# Editing a nanobody against a peptidase S24/S26 domain-containing protein from Rhizocola hellebori

Target sequence: MVLLLARRVLLVVRVSGPSMLPTFEHGDAVLAVRRGLGKRLRPGDIVVCRLPPAARGPDSLVIKRIREVDSDQVFLVGDGPHSYDSRQFGPIAAGHVVGRVIAHLRL

Starting nanobody, numbered sequentially along the chain: QVQLQESGGGLVQPGGSLRLSCAASGFTFSSYNMRWYRQAPGEEREFVAFINSKGTYTNYADSVKGRFTISRDNGKNTLYLQMNSLKPEDTAVYFCVAEDEDGELSWGQGTQVTVSS

Every structure and every change in binding described here is computed by a model; none has been measured.

## R35I + Y57T

Arg35, in CDR1, uses its side chain to hydrogen-bond to the backbone of the target's Phe89 and Pro91. Tyr57, in CDR2, rests against target residues Asp70, Ser71 and Gln73. This candidate makes them isoleucine and threonine.

Within the nanobody, the R35I + Y57T change is predicted to decrease its affinity for the target by a large margin. The reference stays as it was. The model settles on no reliable bound arrangement, so there are no new contacts to read. A likely factor is that isoleucine's side chain cannot hydrogen-bond.

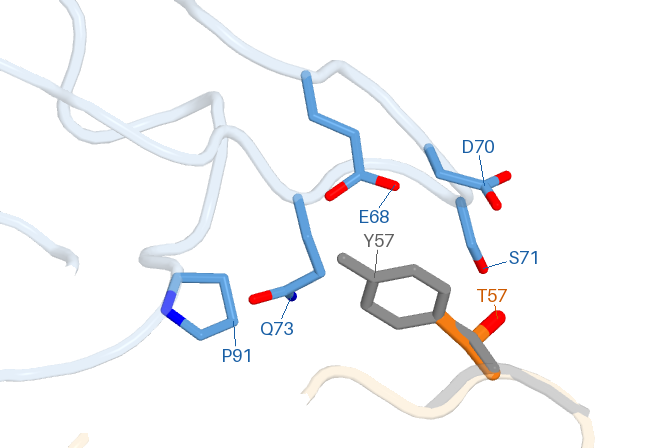
Y57T laid onto the starting pose, with the old side chain in gray, the new one in orange and target residues Glu68, Asp70, Ser71, Gln73 and Pro91 in blue. In every panel, a dashed line is a polar contact in that particular model; a bond that most other predictions lack is treated as absent in the text.

## R35Y + F50V

Arg35 is edited again, now to tyrosine. Phe50, in CDR2, becomes valine; its ring lies against the target's Gln73 and Pro91.

The modelled affinity conferred by R35Y + F50V trails that of the reference by a wide margin, and the reference is kept. Again the model gives no trustworthy placement. Valine offers less surface than phenylalanine, which may contribute, but the two edits cannot be separated.

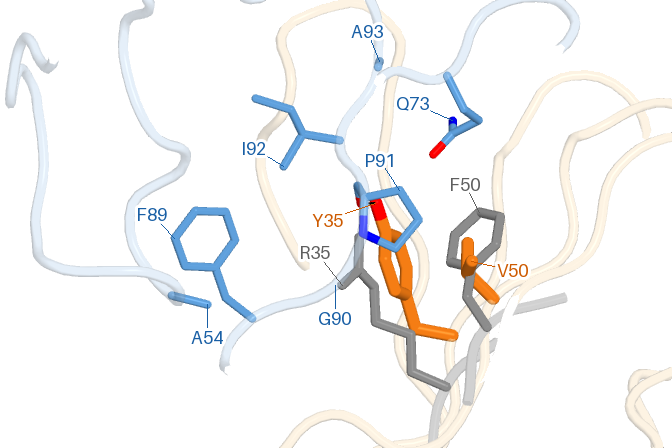
R35Y and F50V beside target residues Ala54, Gln73, Phe89, Gly90, Pro91, Ile92 and Ala93.

## Y57E + G103K

Tyr57, which lies over the target's Asp70, Ser71 and Gln73, becomes glutamate. Gly103, in CDR3, only grazes the target's Pro53 and Ala54, and becomes lysine.

By prediction, Y57E + G103K seems to hurt binding badly. The reference does not change. No dependable pose emerges, so the new contacts are unknown. Glutamate would bring negative charge towards Asp70, and repulsion there is a plausible cause.

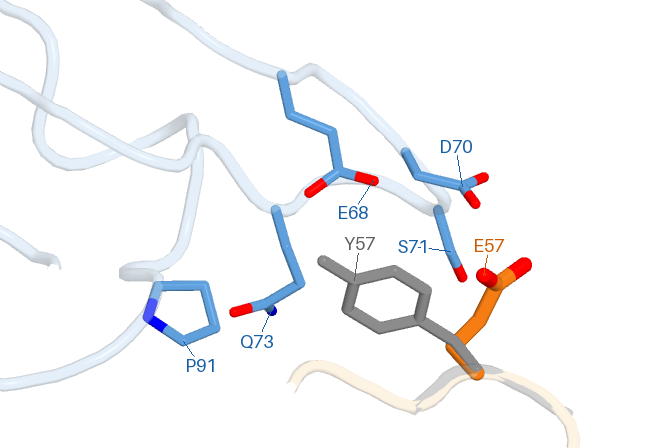
Y57E laid onto the starting pose, with target residues Glu68, Asp70, Ser71, Gln73 and Pro91.

## F50P + E104G

Phe50, against the target's Gln73 and Pro91, becomes proline. In CDR3, Glu104, which leans on the target's Pro53, becomes glycine.

Within the nanobody, the F50P + E104G change is expected to decrease its affinity for the target greatly, so the reference carries on. The model cannot place this candidate reliably. Both edits remove side-chain bulk from the interface, a possible reason for the drop.

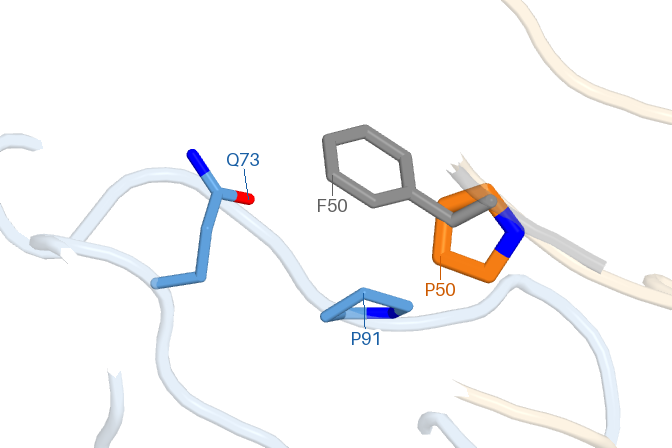
F50P laid onto the starting pose, with target residues Gln73 and Pro91.

## R35W + Y57R + D102T

Arg35, bonded to the backbone of the target's Phe89 and Pro91, becomes tryptophan. Tyr57, against Asp70, Ser71 and Gln73, becomes arginine. Asp102, in CDR3, has only slight contact with the target's Pro53 and becomes threonine.

The computed affinity conferred by R35W + Y57R + D102T falls far short of the reference's, and the reference remains. No firm pose is found. Arginine's positive charge could in principle suit Asp70, but any such attraction is evidently not enough to rescue the trio.

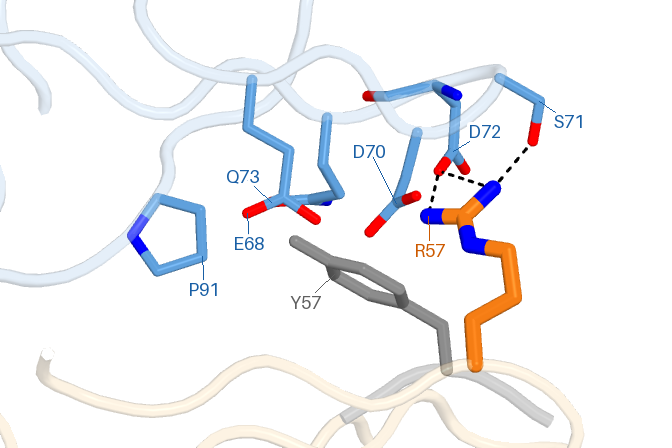
Y57R beside target residues Glu68, Asp70, Ser71, Asp72, Gln73 and Pro91.

## F50L + Y57H

Phe50 becomes leucine where it meets the target's Gln73 and Pro91, and Tyr57 becomes histidine where it meets Asp70, Ser71 and Gln73.

F50L + Y57H seems, in the predictions, to hurt binding, though less drastically than a collapse of the pose would. The reference holds. His57 hydrogen-bonds to Asp70 and rests on it, but loses Ser71 and Gln73. Leu50 makes only light contact with Gln73 and Pro91. Elsewhere, the binder's Asn59 lets go of the target's Phe75 and Pro91, while its Glu44 gains Tyr84. The lost surface probably outweighs the new polar contact.

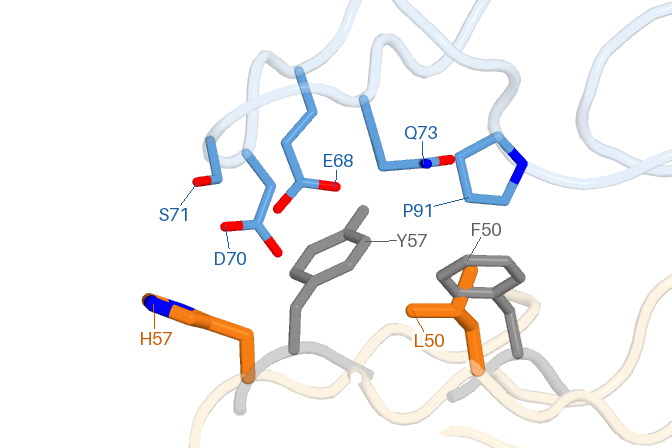
Y57H and F50L beside target residues Glu68, Asp70, Ser71, Gln73 and Pro91.

## R35A + N52R + Y57S

Arg35, with its hydrogen bonds to the backbone of Phe89 and Pro91, becomes alanine. Asn52, in CDR2 and just within reach of the target's Ser71, becomes arginine. Tyr57, over Asp70, Ser71 and Gln73, becomes serine.

Within the nanobody, the R35A + N52R + Y57S change is predicted to decrease its affinity for the target severely. The reference is unchanged. The model offers no credible pose. Alanine and serine are much smaller than the residues they replace, so lost contact is a reasonable suspicion.

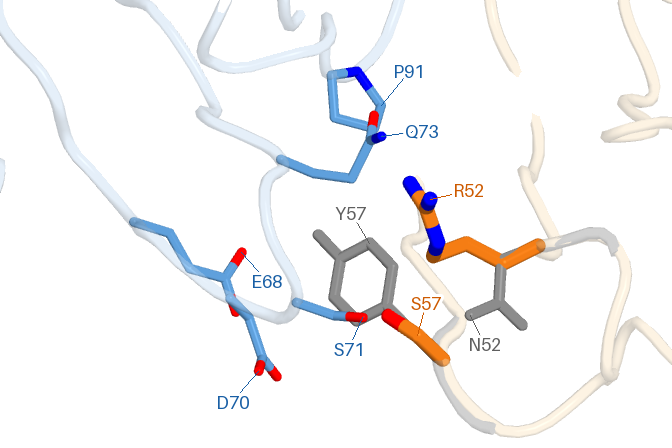
Y57S and N52R laid onto the starting pose, with target residues Glu68, Asp70, Ser71, Gln73 and Pro91.

## N33Q + Y57V

Asn33, in CDR1, lightly meets the target's Gln73 and becomes glutamine. Tyr57, against Asp70, Ser71 and Gln73, becomes valine.

The modelled affinity conferred by N33Q + Y57V trails that of the reference, which is kept. Gln33 now hydrogen-bonds to Gln73, but Val57 touches only Asp70. Valine's smaller, non-aromatic side chain covers less of the target, which may cost more than the new hydrogen bond returns.

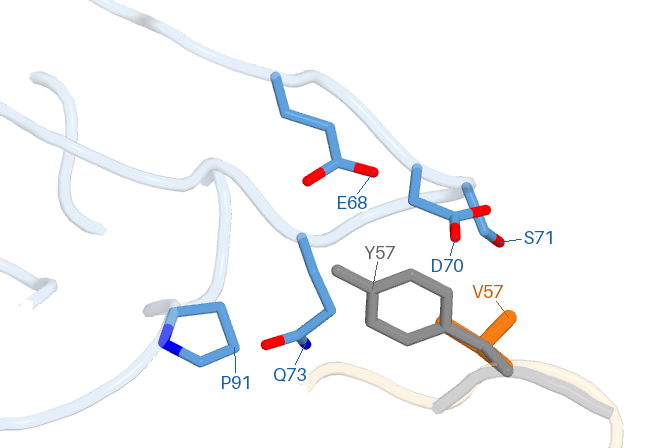
Y57V beside target residues Glu68, Asp70, Ser71, Gln73 and Pro91.

## Y57W + G103A

Tyr57, in contact with Asp70, Ser71 and Gln73, becomes tryptophan. Gly103, which grazes Pro53 and Ala54, becomes alanine.

Y57W + G103A seems, by prediction, to help binding, and this candidate becomes the new reference. Trp57 rests on Asp70, Gln73 and Pro91; Ala103 lightly meets Pro53, Ala93 and His96. Elsewhere, the binder's Glu44 forms a salt bridge with the target's Arg56 and its Asp62 rests on Arg87, while Asn59 loses Pro91. Tryptophan's larger aromatic surface is a likely contributor, but G103A came with it.

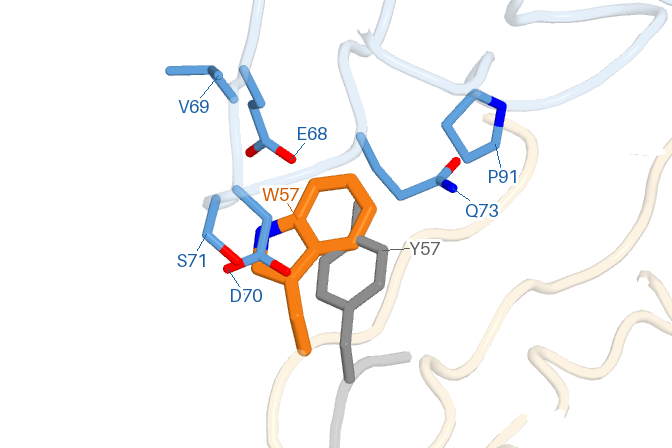
Y57W beside target residues Glu68, Val69, Asp70, Ser71, Gln73 and Pro91.

## N52V + N59G + L105P

In the reference, Asn52 hydrogen-bonds to the target's Asp70. Asn59, also in CDR2, hydrogen-bonds to Glu68 and rests on Phe75. Leu105, in CDR3, sits against Ala54. They become valine, glycine and proline.

Within the nanobody, the N52V + N59G + L105P change is expected to decrease its affinity for the target by a large margin. The reference stands. There is no reliable pose to inspect. Neither valine nor glycine has a side chain able to replace asparagine's hydrogen bonds, a probable part of the loss.

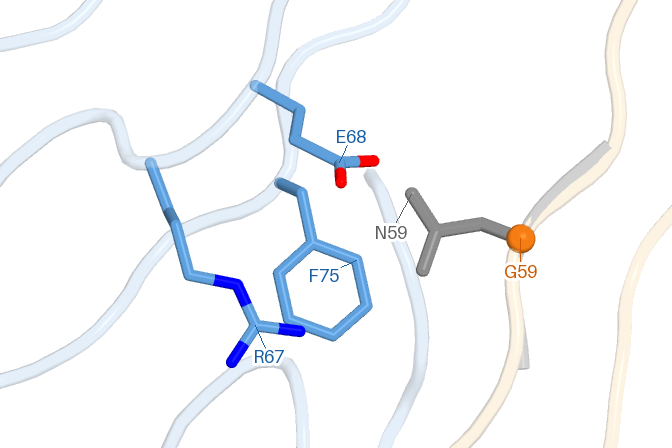
N59G beside target residues Arg67, Glu68 and Phe75.

## T58I + N59P

Thr58, in CDR2, has no lasting contact with the target and becomes isoleucine. Its neighbour Asn59, bonded to Glu68 and resting on Phe75, becomes proline.

The predicted affinity conferred by T58I + N59P exceeds that of the reference, so this candidate takes its place. Ile58 still makes no lasting contact; Pro59 keeps Phe75 but gives up Glu68. Around them, the binder's Arg35 rests on Pro91, Trp57 reaches Phe75 and Glu99 hydrogen-bonds to Gln73. These gains may offset the lost bond, though the contacts do not show which edit matters.

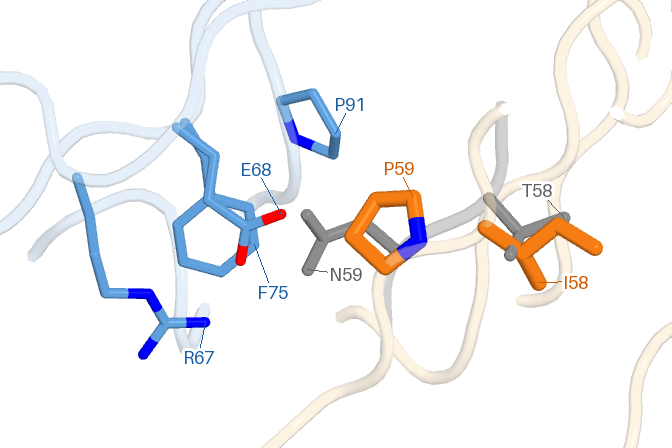
N59P and T58I beside target residues Arg67, Glu68, Phe75 and Pro91.

## R35L + N52V

Arg35 now hydrogen-bonds to the target's Gln73 and to the backbone of Pro91, and also rests on Pro91. It becomes leucine. Asn52, bonded to Asp70, becomes valine.

R35L + N52V seems, in the model, to hurt binding severely, and the reference is retained. Leu35 has no lasting target contact, Val52 only skims Asp70, and the binder's Tyr37 comes away from Phe89. Both new side chains are nonpolar and cannot restore the lost hydrogen bonds, the likeliest explanation.

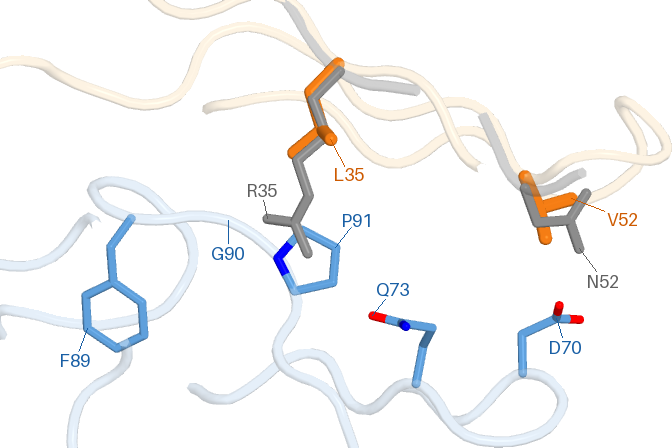
R35L and N52V beside target residues Asp70, Gln73, Phe89, Gly90 and Pro91.

## R35Q + F50L + N52Y

Arg35, held by Gln73 and Pro91, becomes glutamine. Phe50, against the same two target residues, becomes leucine. Asn52, bonded to Asp70, becomes tyrosine.

Within the nanobody, the R35Q + F50L + N52Y change is predicted to decrease its affinity for the target greatly. The reference persists. The model finds no convincing pose. Glutamine is polar but shorter than arginine and uncharged, so it may not serve as a substitute.

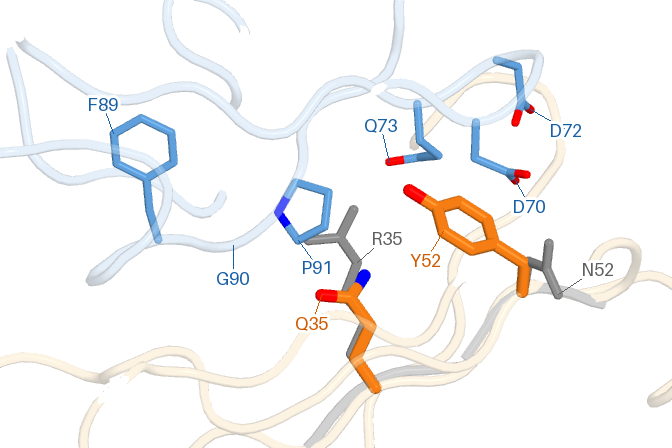
N52Y and R35Q laid onto the earlier pose, with target residues Asp70, Asp72, Gln73, Phe89, Gly90 and Pro91.

## F50L + P59W + L105I

Phe50, on Gln73 and Pro91, becomes leucine. Pro59, on Phe75, becomes tryptophan. Leu105, now only brushing Ala54, becomes isoleucine.

The computed affinity conferred by F50L + P59W + L105I trails that of the reference by a wide margin, and the reference stays. Trp59 spreads over Glu68, Asp70, Gln73, Phe75 and Pro91, yet Leu50 makes only faint contact and Ile105 none that lasts. Arg35 leaves Pro91, and the hydrogen bonds from Asn52 to Asp70 and Trp57 to Glu68 vanish. The bulky Trp59 may displace its neighbours.

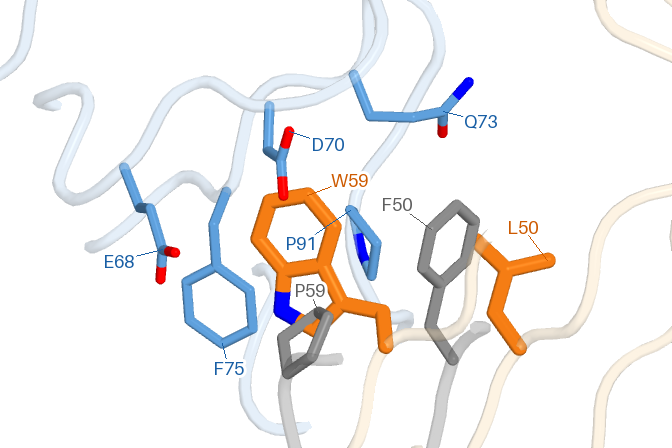
P59W and F50L beside target residues Glu68, Asp70, Gln73, Phe75 and Pro91.

## S53K + P59N + L105Y

Ser53, in CDR2, has no lasting target contact and becomes lysine. Pro59, on Phe75, returns to asparagine. Leu105, brushing Ala54, becomes tyrosine.

S53K + P59N + L105Y seems, by prediction, to help binding, and this candidate becomes the reference. Lys53 still lacks lasting contact, Asn59 meets Phe75 and Pro91, and Tyr105 rests on Ala54. The binder's Phe47 gains Gln88, and Asp62 forms a backbone-to-backbone hydrogen bond with Arg87. Against that, Tyr37 loses Phe89, Arg35 no longer rests on Pro91, and Lys65 lies near the like-charged Arg67. Tyrosine's larger surface may help at Ala54, but no edit is isolated.

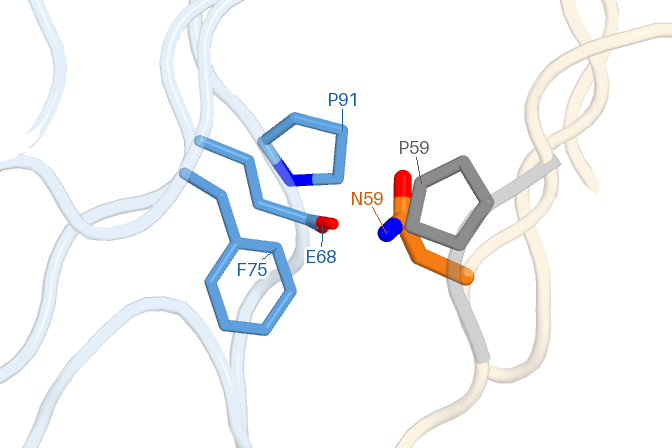
P59N beside target residues Glu68, Phe75 and Pro91.

## F50Q + N52H

Phe50, on Gln73 and Pro91, becomes glutamine. Asn52, bonded to Asp70, becomes histidine.

Within the nanobody, the F50Q + N52H change is expected to decrease its affinity for the target by a large margin, so the reference is not replaced. Gln50 keeps Pro91 but not Gln73, and His52 bonds to Asp72 instead of Asp70. Arg35 and Tyr37 both bond to the backbone of Phe89, but Arg35 loses Gln73 and Glu44 no longer rests on Arg56. Replacing an aromatic ring with a polar chain on Pro91 is one plausible cost.

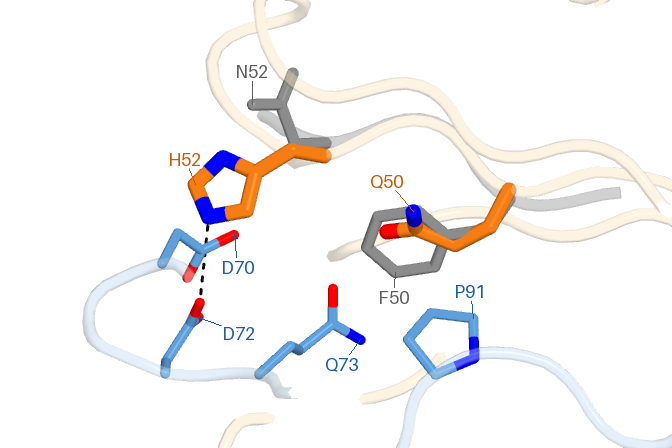
F50Q and N52H beside target residues Asp70, Asp72, Gln73 and Pro91.

## The overall best design

The best design is the reference created by S53K + P59N + L105Y. Relative to the start it carries S53K, Y57W, T58I, G103A and L105Y, with Asn59 back in place. Its predicted affinity is far above the start's.

Final nanobody: QVQLQESGGGLVQPGGSLRLSCAASGFTFSSYNMRWYRQAPGEEREFVAFINKKGTWINYADSVKGRFTISRDNGKNTLYLQMNSLKPEDTAVYFCVAEDEDAEYSWGQGTQVTVSS

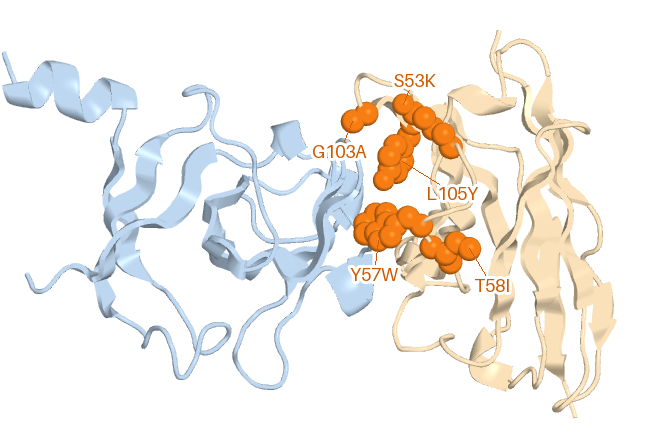
The whole final complex, with the target in pale blue, the binder in pale orange and the side chains that differ from the start as orange spheres.

## What this target wants from a binder

Every candidate combined edits, so these lessons are what the predictions favor, not proven effects of single residues.

Position 57 favors a large aromatic side chain. Tryptophan, in the final model, spans Glu68, Asp70, Gln73, Phe75 and Pro91. Threonine, glutamate, arginine, histidine, serine and valine all appear in weaker candidates. Even a new hydrogen bond to Asp70 does not save histidine.

Position 35 favors arginine, which can bond to Gln73 and the backbone around Phe89 and Pro91. All six replacements, whether nonpolar, aromatic or polar, occur in candidates predicted to be far weaker. Position 50 favors phenylalanine against Gln73 and Pro91; valine, proline, leucine and glutamine all accompany losses.

Position 52 favors a small polar residue: asparagine bonds to Asp70, while arginine, valine, tyrosine and histidine all occur in losing sets. Position 59 accepts asparagine or proline near Phe75, but glycine and tryptophan appear only in weaker candidates. At 105, tyrosine against Ala54 looks promising, unlike proline or isoleucine, though its own share is unproven.

Acidic Glu44 suits Arg56, and Asp62 sits well beside Arg87; neither was edited. Lys53 and Ile58 make no lasting contact, so the contacts do not explain any benefit from them. Avoid adding negative charge near Glu68 and Asp70, trimming the surface over Gln73 and Pro91, or giving up Arg35. Lys65, close to Arg67, is a possible weak spot that remains untested.